Nanobody design against a bacterial PIN domain-containing protein

An arginine on a loop stands out at this site, which is otherwise built mostly from helices bearing a mix of hydrophobic and polar side chains. The target is a bacterial PIN domain-containing protein, and the binder is a 112-residue nanobody. Nothing here rests on binding measurements: every structure and every outcome is computed.

Target sequence: MGQIVALLDACVLYSAPLRDLFVQLAVDGVYQAKWTNQIHDEWIDSILKVRSDINRESLEYVRDLMNRHVADSMVEDYQSLIQNLILPDPKDRHILAAAIQVNARIITFNLVDFPTKILDCSNSLFHQ

Starting nanobody: EVQLVESGGGLVQAGGSLRLSCVASGITYIRLFMAWYRQPPGNERDWVATIYLGSTDYADSVKGRFTVSRDNAKNTLYLQMNSLEPEDTATYYCWDYSDFIWGQGTLVTVSS

Modelled complex:
Amino acid sequence: MGQIVALLDACVLYSAPLRDLFVQLAVDGVYQAKWTNQIHDEWIDSILKVRSDINRESLEYVRDLMNRHVADSMVEDYQSLIQNLILPDPKDRHILAAAIQVNARIITFNLVDFPTKILDCSNSLFHQ
Amino acid sequence: EVQLVESGGGLVQAGGSLRLSCVASGITYIRLFMAWYRQPPGNERDWVATIYLGSTDYADSVKGRFTVSRDNAKNTLYLQMNSLEPEDTATYYCWDYSDFIWGQGTLVTVSS
């Protein structure tokens, strides 16, 4: 049980090189990847805003393959935790709540929105 | 910038075989999720086959005749087409689900 459990933020999954890298590492057993449907919606929505040539069905197909091939990746039942979280941006509460639910580290580019003092109380560790 | 370039198309008799290649350039890492599509003359693009990680999936019309594979060292996606039929005549495109880009296409013509 020395495997790292990490929740991947939407900004990481938005990047094709990082998305493919982290999926491959998870499939190879280097770490346990975690994400939520809301995280998927966020990176998909972000791509659709800048790529009018892509339909949502193609992005949802990628989501479905990620979910199917990365075992135990979906985090559920974390929404009740959101109400008690204090973050600089309330829209990031779902990320922290999901990480707490499965005792995961958070991989994100946005460390400013997850102050270490708050995360130390939750025992979550942020990575970039 | 990532670019996909297909090759290997041509004219072939019914019952024959062809092997298509799709070379990805501008990439220094493996693309997990790629596919082949085809566009018959005067028609829409149709899905042919997908490869993701180690899994493959095929359209019913090509199962048992076509095989998708890849060589990660060469950043190349392949489509082996056997037992070709006139209905397989189309421009074949590779598709990258990582960056959602198309290749330029390669024409396959199957004569009876």
């Amino acid at each position: 049980m020395g495997q790292i459990v990490a929740l991947l933020d939407a900004c990481v999954l938005y990047s094709a090189p990082l998305r493919d890298l982290f999926v491959q590492l998870a499939v190879d057993g280097v770490y346990q990847a975690k994400w939520t449907n809301q995280i998927h919606d966020e990176w998909i929505d972000s791509i659709l805003k800048v790529r009018s040539d892509i339909n949502r069905e193609s992005l949802e197909y990628v989501r479905d393959l990620m979910n199917r091939h990365v075992a135990d990746s979906m985090v559920e039942d974390y929404q009740s935790l959101i109400q008690n979280l204090i973050l600089p941006d309330p829209k990031d509460r779902h990320i922290l709540a999901a990480a707490i639910q499965v005792n995961a580290r958070i991989i994100t580019f946005n460390l400013v929105d997850f102050p270490t003092k708050i995360l130390d109380c939750s025992n979550s560790l942020f990575h970039q | 910038e990532v670019q996909l370039v297909e090759s290997g198309g041509g004219l072939v008799q019914a019952g024959g075989s062809l092997r298509l290649s799709c070379v990805a350039s501008g990439i220094t890492y493996i693309r997990l999720f790629m596919a082949w599509y085809r566009q018959p003359p005067g028609n829409e693009r149709d899905w042919v086959a997908t490869i993701y990680l180690g899994s493959t999936d095929y359209a019913d019309s090509v199962k048992g005749r076509f095989t998708v594979s890849r060589d990660n060292a060469k950043n190349t996606l392949y489509l082996q087409m056997n037992s070709l039929e006139p209905e397989d005549t189309a421009t074949y495109y590779c598709w990258d689900y990582s960056d959602f880009i198309w290749g330029q296409g390669t024409l396959v013509t199957v004569s009876s």

Numbering runs sequentially along each chain and follows no antibody scheme. In the starting model, the binder's CDR1 sets Tyr29 against target Pro17, Leu32 against target Asp20, Val23 and Gln24, and Phe33 against target Tyr61, Val62 and Leu65. CDR2 gathers around target His69, while CDR3 reaches target Arg19, Asp20, the loop residue Arg51 and a hydrophobic stretch from Ile54 to Val62. Each round alters the running best, initially this starting design, and is compared with it. Changes always name binder residues.

Round 1, Asp99→Phe in CDR3, has no clear predicted effect and is not kept. The aspartate hydrogen-bonds to target Arg51 through the backbone, so that bond survives the swap. The new ring also lies against target Ala16 and Pro17, but the added contact brings no advantage in this design.

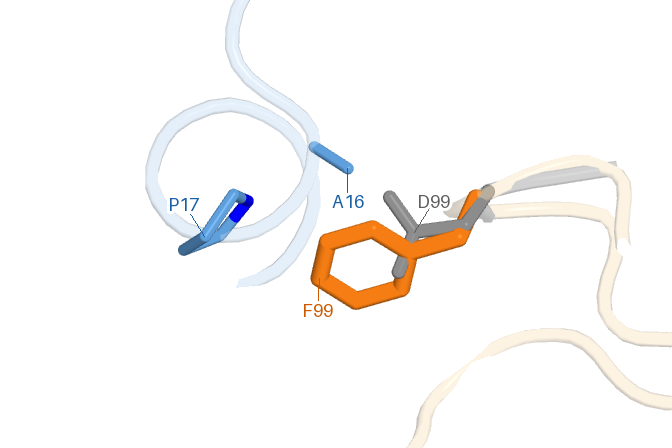
Asp99→Phe beside target Ala16 and Pro17, with the old side chain gray, the new one orange and target residues blue. These views use one predicted model apiece and draw its polar contacts as dashes; the text counts only contacts that most of the models share.

In round 2, Tyr52→Val in CDR2 ranks level with the running best and is set aside. Valine still touches target Leu65 and His69, as the tyrosine does, although binder Ser55 loses its hydrogen bond to His69 and binder Tyr97 leaves target Ser58. A smaller hydrophobic side chain appears adequate here.

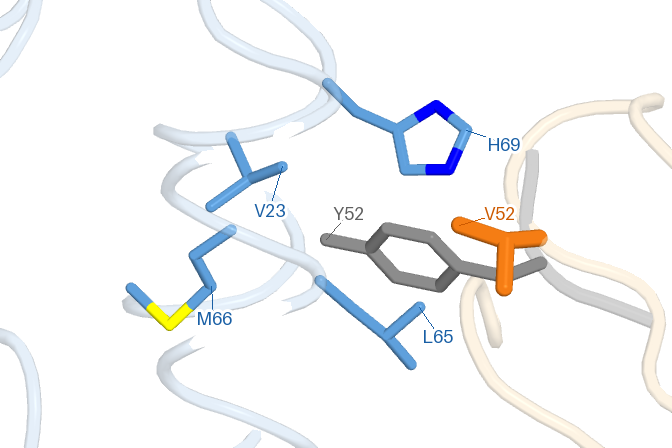
Tyr52→Val with target Val23, Leu65, Met66 and His69.

Round 3 tries Phe100→Trp in CDR3, which ranks lower and is dropped. Phenylalanine rests against target Ile54, Ser58, Leu59 and Val62, whereas tryptophan retains only Ile54 and Leu59. The backbone hydrogen bonds from binder positions 99 and 100 to target Arg51 disappear, as does the one from binder Ser98 to target Arg19. The larger ring probably fits poorly and displaces the loop around it.

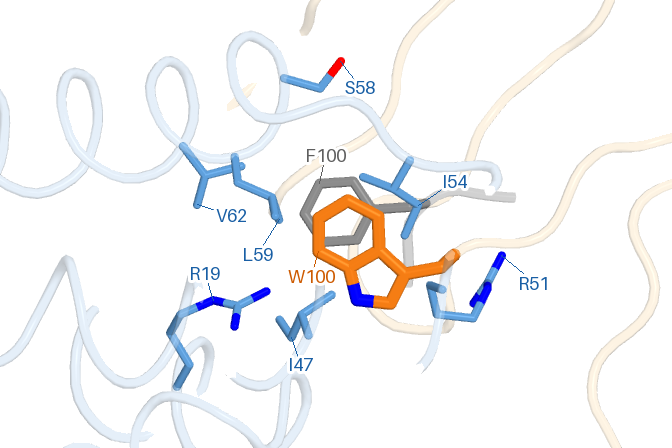
Phe100→Trp among target Arg19, Ile47, Arg51, Ile54, Ser58, Leu59 and Val62.

For round 4, Ser98→Val in CDR3, the predicted effect is negative, and serine stays. The serine hydrogen-bonds to target Asp20 and, through the backbone, to target Arg19. With valine, the nanobody cannot be placed reliably on the target, so there are no new contacts to read. Replacing a small hydroxyl-bearing side chain with a branched, nonpolar one plausibly leaves Asp20 without a partner and crowds the spot.

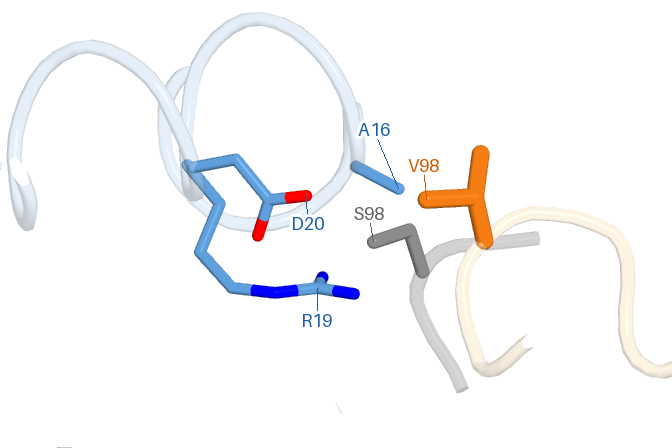
Ser98→Val near target Ala16, Arg19 and Asp20.

Leu32→Arg in CDR1, round 5, is computed to be neutral and is not adopted. Leucine's contact with target Asp20, Val23 and Gln24 gives way to a hydrogen bond with Gln24, and no salt bridge to Asp20 appears. Binder Tyr29 now touches Asp20, but binder Ser98 loses its bond to target Arg19, and binder Phe100 leaves target Ser58 and Val62. The exchanges seem to cancel.

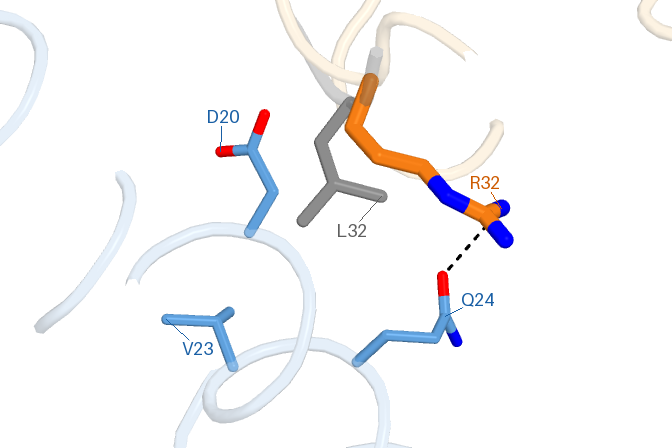
Leu32→Arg facing target Asp20, Val23 and Gln24.

Round 6, Leu53→Ser in CDR2, ranks about the same, so leucine remains. The leucine lies across target Gln24, Val27 and His69, while serine simply hydrogen-bonds to Gln24. Binder Phe33 picks up target Met66, and the links from binder Ser55 to target His69 and from binder Tyr97 to target Ser58 lapse. This position evidently can accept a polar side chain.

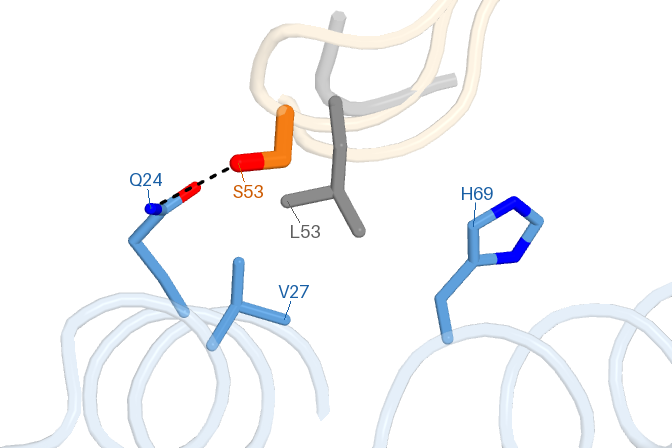
Leu53→Ser with target Gln24, Val27 and His69.

Round 7 combines Tyr52→Phe + Ser98→Lys, and the pair scores far below the running best. No dependable binding arrangement emerges to replace the tyrosine's contact with target Leu65 and His69 or the serine's bonds to target Arg19 and Asp20. Lysine is the likelier cause, since position 52 tolerates valine and position 98 does not, but the two changes are not tested apart. Neither is kept.

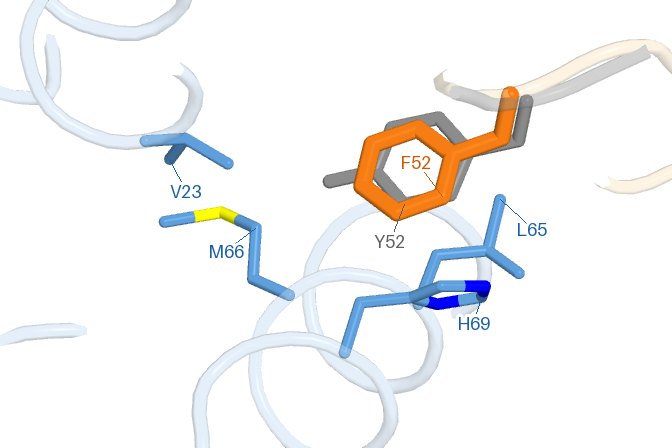
The Tyr52→Phe change from this pair, with target Val23, Leu65, Met66 and His69.

In round 8, Asp99→Gln leaves the ranking essentially unchanged and is not carried forward. Glutamine removes the negative charge, preserves the backbone hydrogen bond to target Arg51 and adds nothing else. As in round 1, that bond holds with a different side chain.

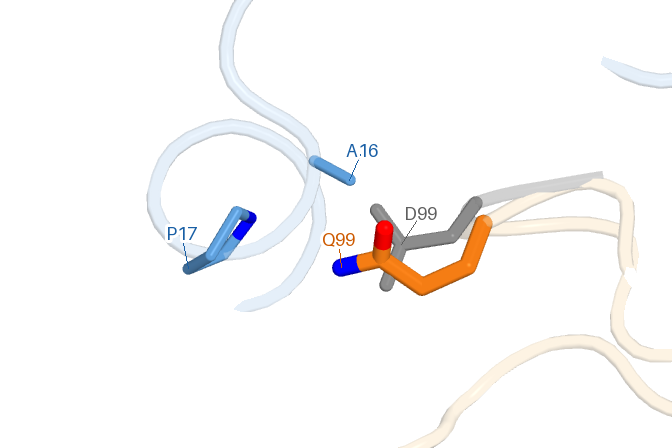
Asp99→Gln near target Ala16 and Pro17.

Round 9, Phe33→Ser in CDR1, is a predicted gain and becomes the running best. The ring sits against target Tyr61, Val62 and Leu65, whereas serine only grazes Leu65. Binder Tyr29 gains contact with target Ala16 and Asp20, and binder Leu53 leaves target Val27. These contacts do not readily explain the gain; removing the ring may let the neighboring loops settle more comfortably.

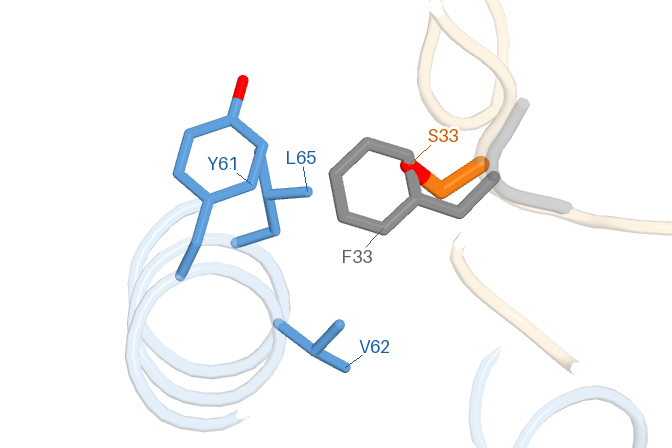
Phe33→Ser opposite target Tyr61, Val62 and Leu65.

With Tyr97→Arg in CDR3, round 10 ranks neither higher nor lower, and the change is left out. Tyrosine touches target Ser58, Tyr61 and Val62, but arginine keeps only Tyr61. Binder Asp99 gains a salt bridge with target Arg51 and contact with target Ala16. Against that, binder Tyr29 leaves target Ala16 and Asp20, and binder Thr50 loses a hydrogen bond to Tyr61.

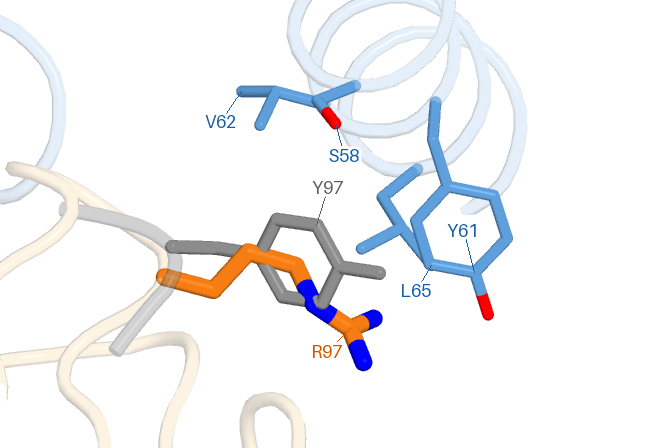
Tyr97→Arg with target Ser58, Tyr61, Val62 and Leu65.

Round 11, Tyr97→Leu, is computed to be favorable and joins Ser33 in the running best. Leucine holds on to target Tyr61 and Val62. Target Ser58 now meets binder Trp95 instead of binder residues 97 and 100, and binder Tyr29 gains a hydrogen bond to target Asp20. A compact hydrophobic side chain may suit this largely nonpolar helix face better than either the bulkier tyrosine or the long, charged arginine.

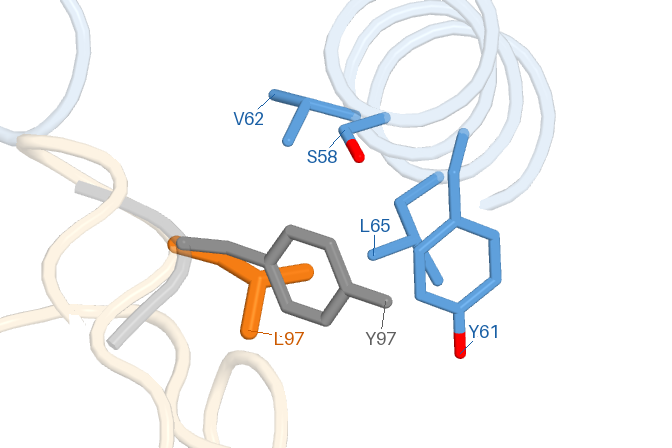
Tyr97→Leu against target Ser58, Tyr61, Val62 and Leu65.

Round 12 returns to Asp99→Phe, which now scores above the running best and is kept. The backbone bond to target Arg51 persists, and the ring adds contact with target Ala16. Binder Leu97 reaches target Leu65, and CDR1 shifts: binder Tyr29 leaves target Pro17 and Asp20, while binder Ile30 meets target Asp20 and Leu21. The same change is neutral in round 1, so its benefit appears to depend on Ser33, Leu97 or both, perhaps because they alter how the loops sit.

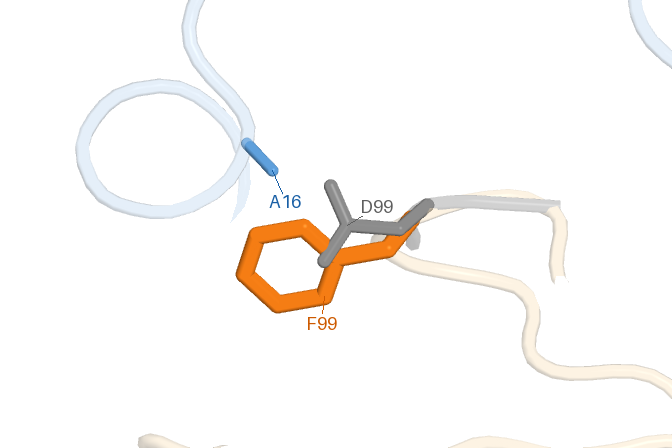
Asp99→Phe beside target Ala16.

Leu53→Arg, in round 13, makes no appreciable difference to the ranking and is not retained. Leucine by now touches only target Val23. Arginine spans target Asp20, Val23 and Gln24, with a salt bridge to Asp20 and a hydrogen bond to Gln24. Binder Ile30 adds a backbone bond to Asp20 and binder Arg31 meets Gln24, but binder Ser98 loses its own bond to Asp20. The arginine may be competing with the serine for the same carboxylate.

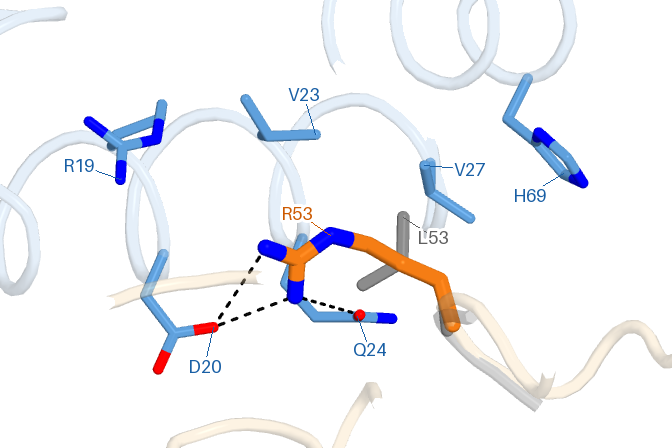
Leu53→Arg among target Arg19, Asp20, Val23, Gln24, Val27 and His69.

The predicted effect of round 14, Asp57→Ile in CDR2, is negligible, and aspartate stays. Its salt bridge with target Arg68 gives way to glancing contact with target Leu65, Arg68 and His69, and binder Leu97 leaves target Tyr61. The ion pair seems to contribute little, as is common for salt bridges exposed to water.

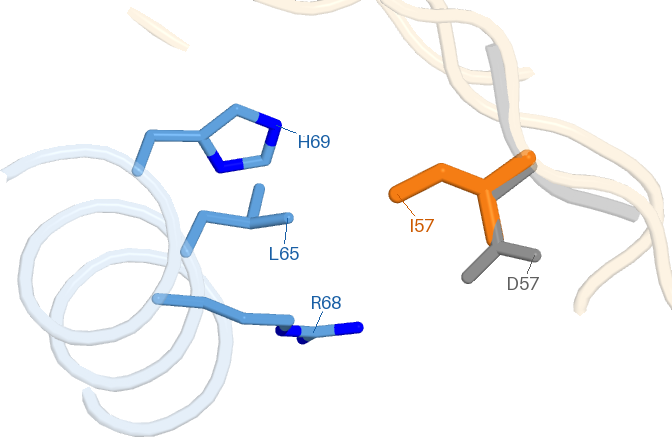
Asp57→Ile near target Leu65, Arg68 and His69.

Round 15, Tyr52→Asp, brings a large predicted loss and is discarded. In the running best, the tyrosine lies against target Leu65, Met66 and His69; with aspartate, the model finds no convincing placement for the nanobody. A short, charged side chain probably cannot cover this mostly hydrophobic patch as tyrosine or valine can, and burying its charge would be costly.

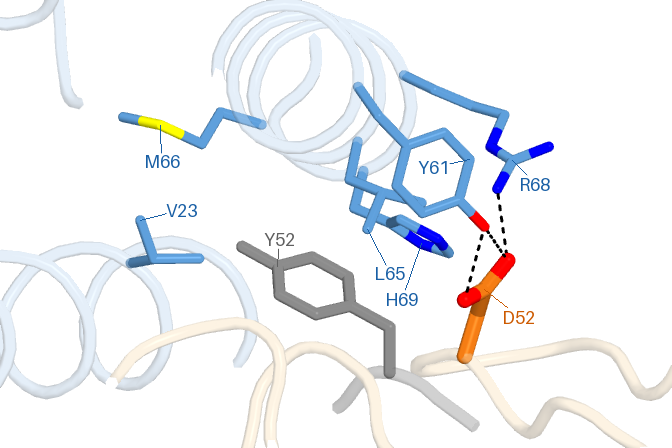
Tyr52→Asp with target Val23, Tyr61, Leu65, Met66, Arg68 and His69.

Round 16 pairs Ile30→Arg + Leu53→His, and the design ranks higher, so both changes enter the running best. In CDR1, isoleucine's contact with target Asp20 and Leu21 is lost, and arginine finds no stable partner. Histidine extends leucine's contact with target Val23 to Asp20 and Gln24, and hydrogen-bonds to Gln24. Binder Tyr52 gains Val23, while binder Thr50 no longer packs against target Tyr61. Unlike arginine at position 53, histidine comes with Ser98's bond to Asp20 intact. That could help, but neither change is tested alone, so the credit belongs to the pair.

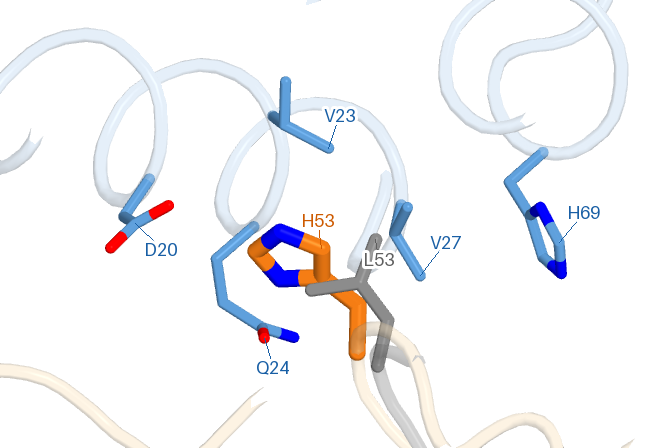
The Leu53→His change from this pair, with target Asp20, Val23, Gln24, Val27 and His69.

Phe100→Met + Ile101→Thr in CDR3, round 17, ranks on a par with the running best and is not taken up. Phenylalanine here is surrounded by target Arg19, Trp43, Ile47, Ile54, Leu59 and Val62. Methionine keeps Ile54, Leu59, Val62 and the backbone bond to target Arg51, and adds target Ser58. Threonine loses the isoleucine's faint touch on Arg51, and binder Trp95 leaves Val62. A flexible hydrophobic chain seems able to adapt to this pocket in a way that tryptophan cannot.

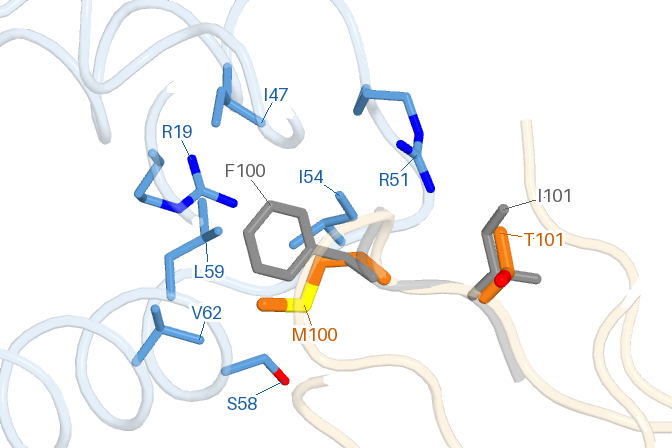
Phe100→Met + Ile101→Thr with target Arg19, Ile47, Arg51, Ile54, Ser58, Leu59 and Val62.

In round 18, Tyr52→Gly is computed to be strongly unfavorable, and tyrosine stays. Its ring covers target Val23, Leu65, Met66 and His69, while glycine merely brushes His69. Binder Trp95 also leaves target Val62, and binder Phe100 leaves target Trp43. New contacts from binder Tyr29 to target Pro17 and from binder His53 to target Val27 do not compensate. Taken with the valine and aspartate results, this suggests that position 52 needs some hydrophobic bulk.

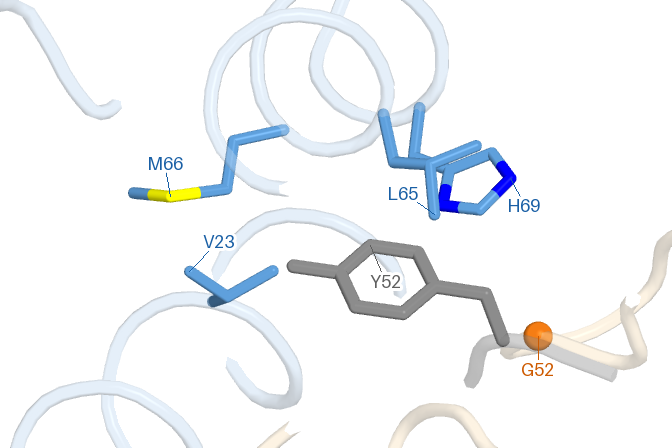
Tyr52→Gly facing target Val23, Leu65, Met66 and His69.

The best design overall is the one from round 16, carrying Ile30→Arg + Phe33→Ser + Leu53→His + Tyr97→Leu + Asp99→Phe. It ranks far higher than the start, and its interface is predicted with confidence.

Final nanobody: EVQLVESGGGLVQAGGSLRLSCVASGITYRRLSMAWYRQPPGNERDWVATIYHGSTDYADSVKGRFTVSRDNAKNTLYLQMNSLEPEDTATYYCWDLSFFIWGQGTLVTVSS

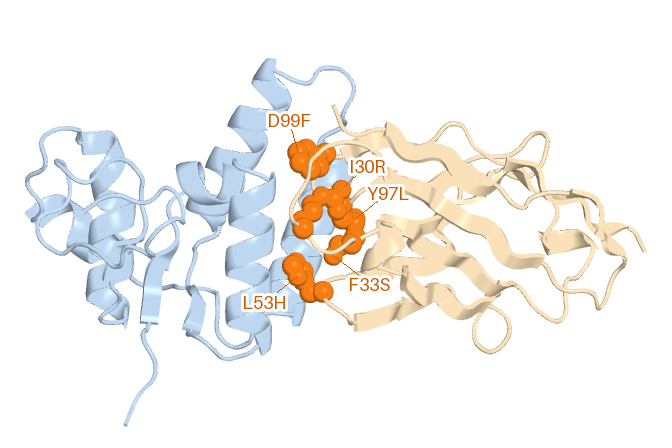
The whole final complex, with the target pale blue, the binder pale orange and side chains that differ from the start shown as orange spheres.

The predictions favor a binder anchored at positions 52, 98 and 100. Position 52 needs a hydrophobic side chain over target Val23, Leu65, Met66 and His69; tyrosine serves, and valine matches it in the starting design. Position 98 is best left as serine, bonded to target Asp20 and through the backbone to target Arg19. Position 100 suits phenylalanine, or possibly methionine, in the pocket lined by target Trp43, Ile47, Ile54, Leu59 and Val62, with the backbone at positions 99 and 100 bonded to target Arg51.

Around these anchors, the predictions favor a small serine at binder position 33, leucine at 97 against target Tyr61, Val62 and Leu65, and, with those in place, phenylalanine at 99 against target Ala16. Histidine at 53, bonded to target Gln24, is favored together with arginine at 30. Binder Trp47 and Thr50 hydrogen-bond to target Tyr61, binder Ser55 bonds to target His69, and binder Trp95 rests on target Ser58 and Val62, though none of these binder residues is tested directly. Salt bridges to target Asp20, Arg51 or Arg68 bring no clear predicted advantage. The substitutions to avoid are aspartate or glycine at 52, valine and probably lysine at 98, and tryptophan at 100.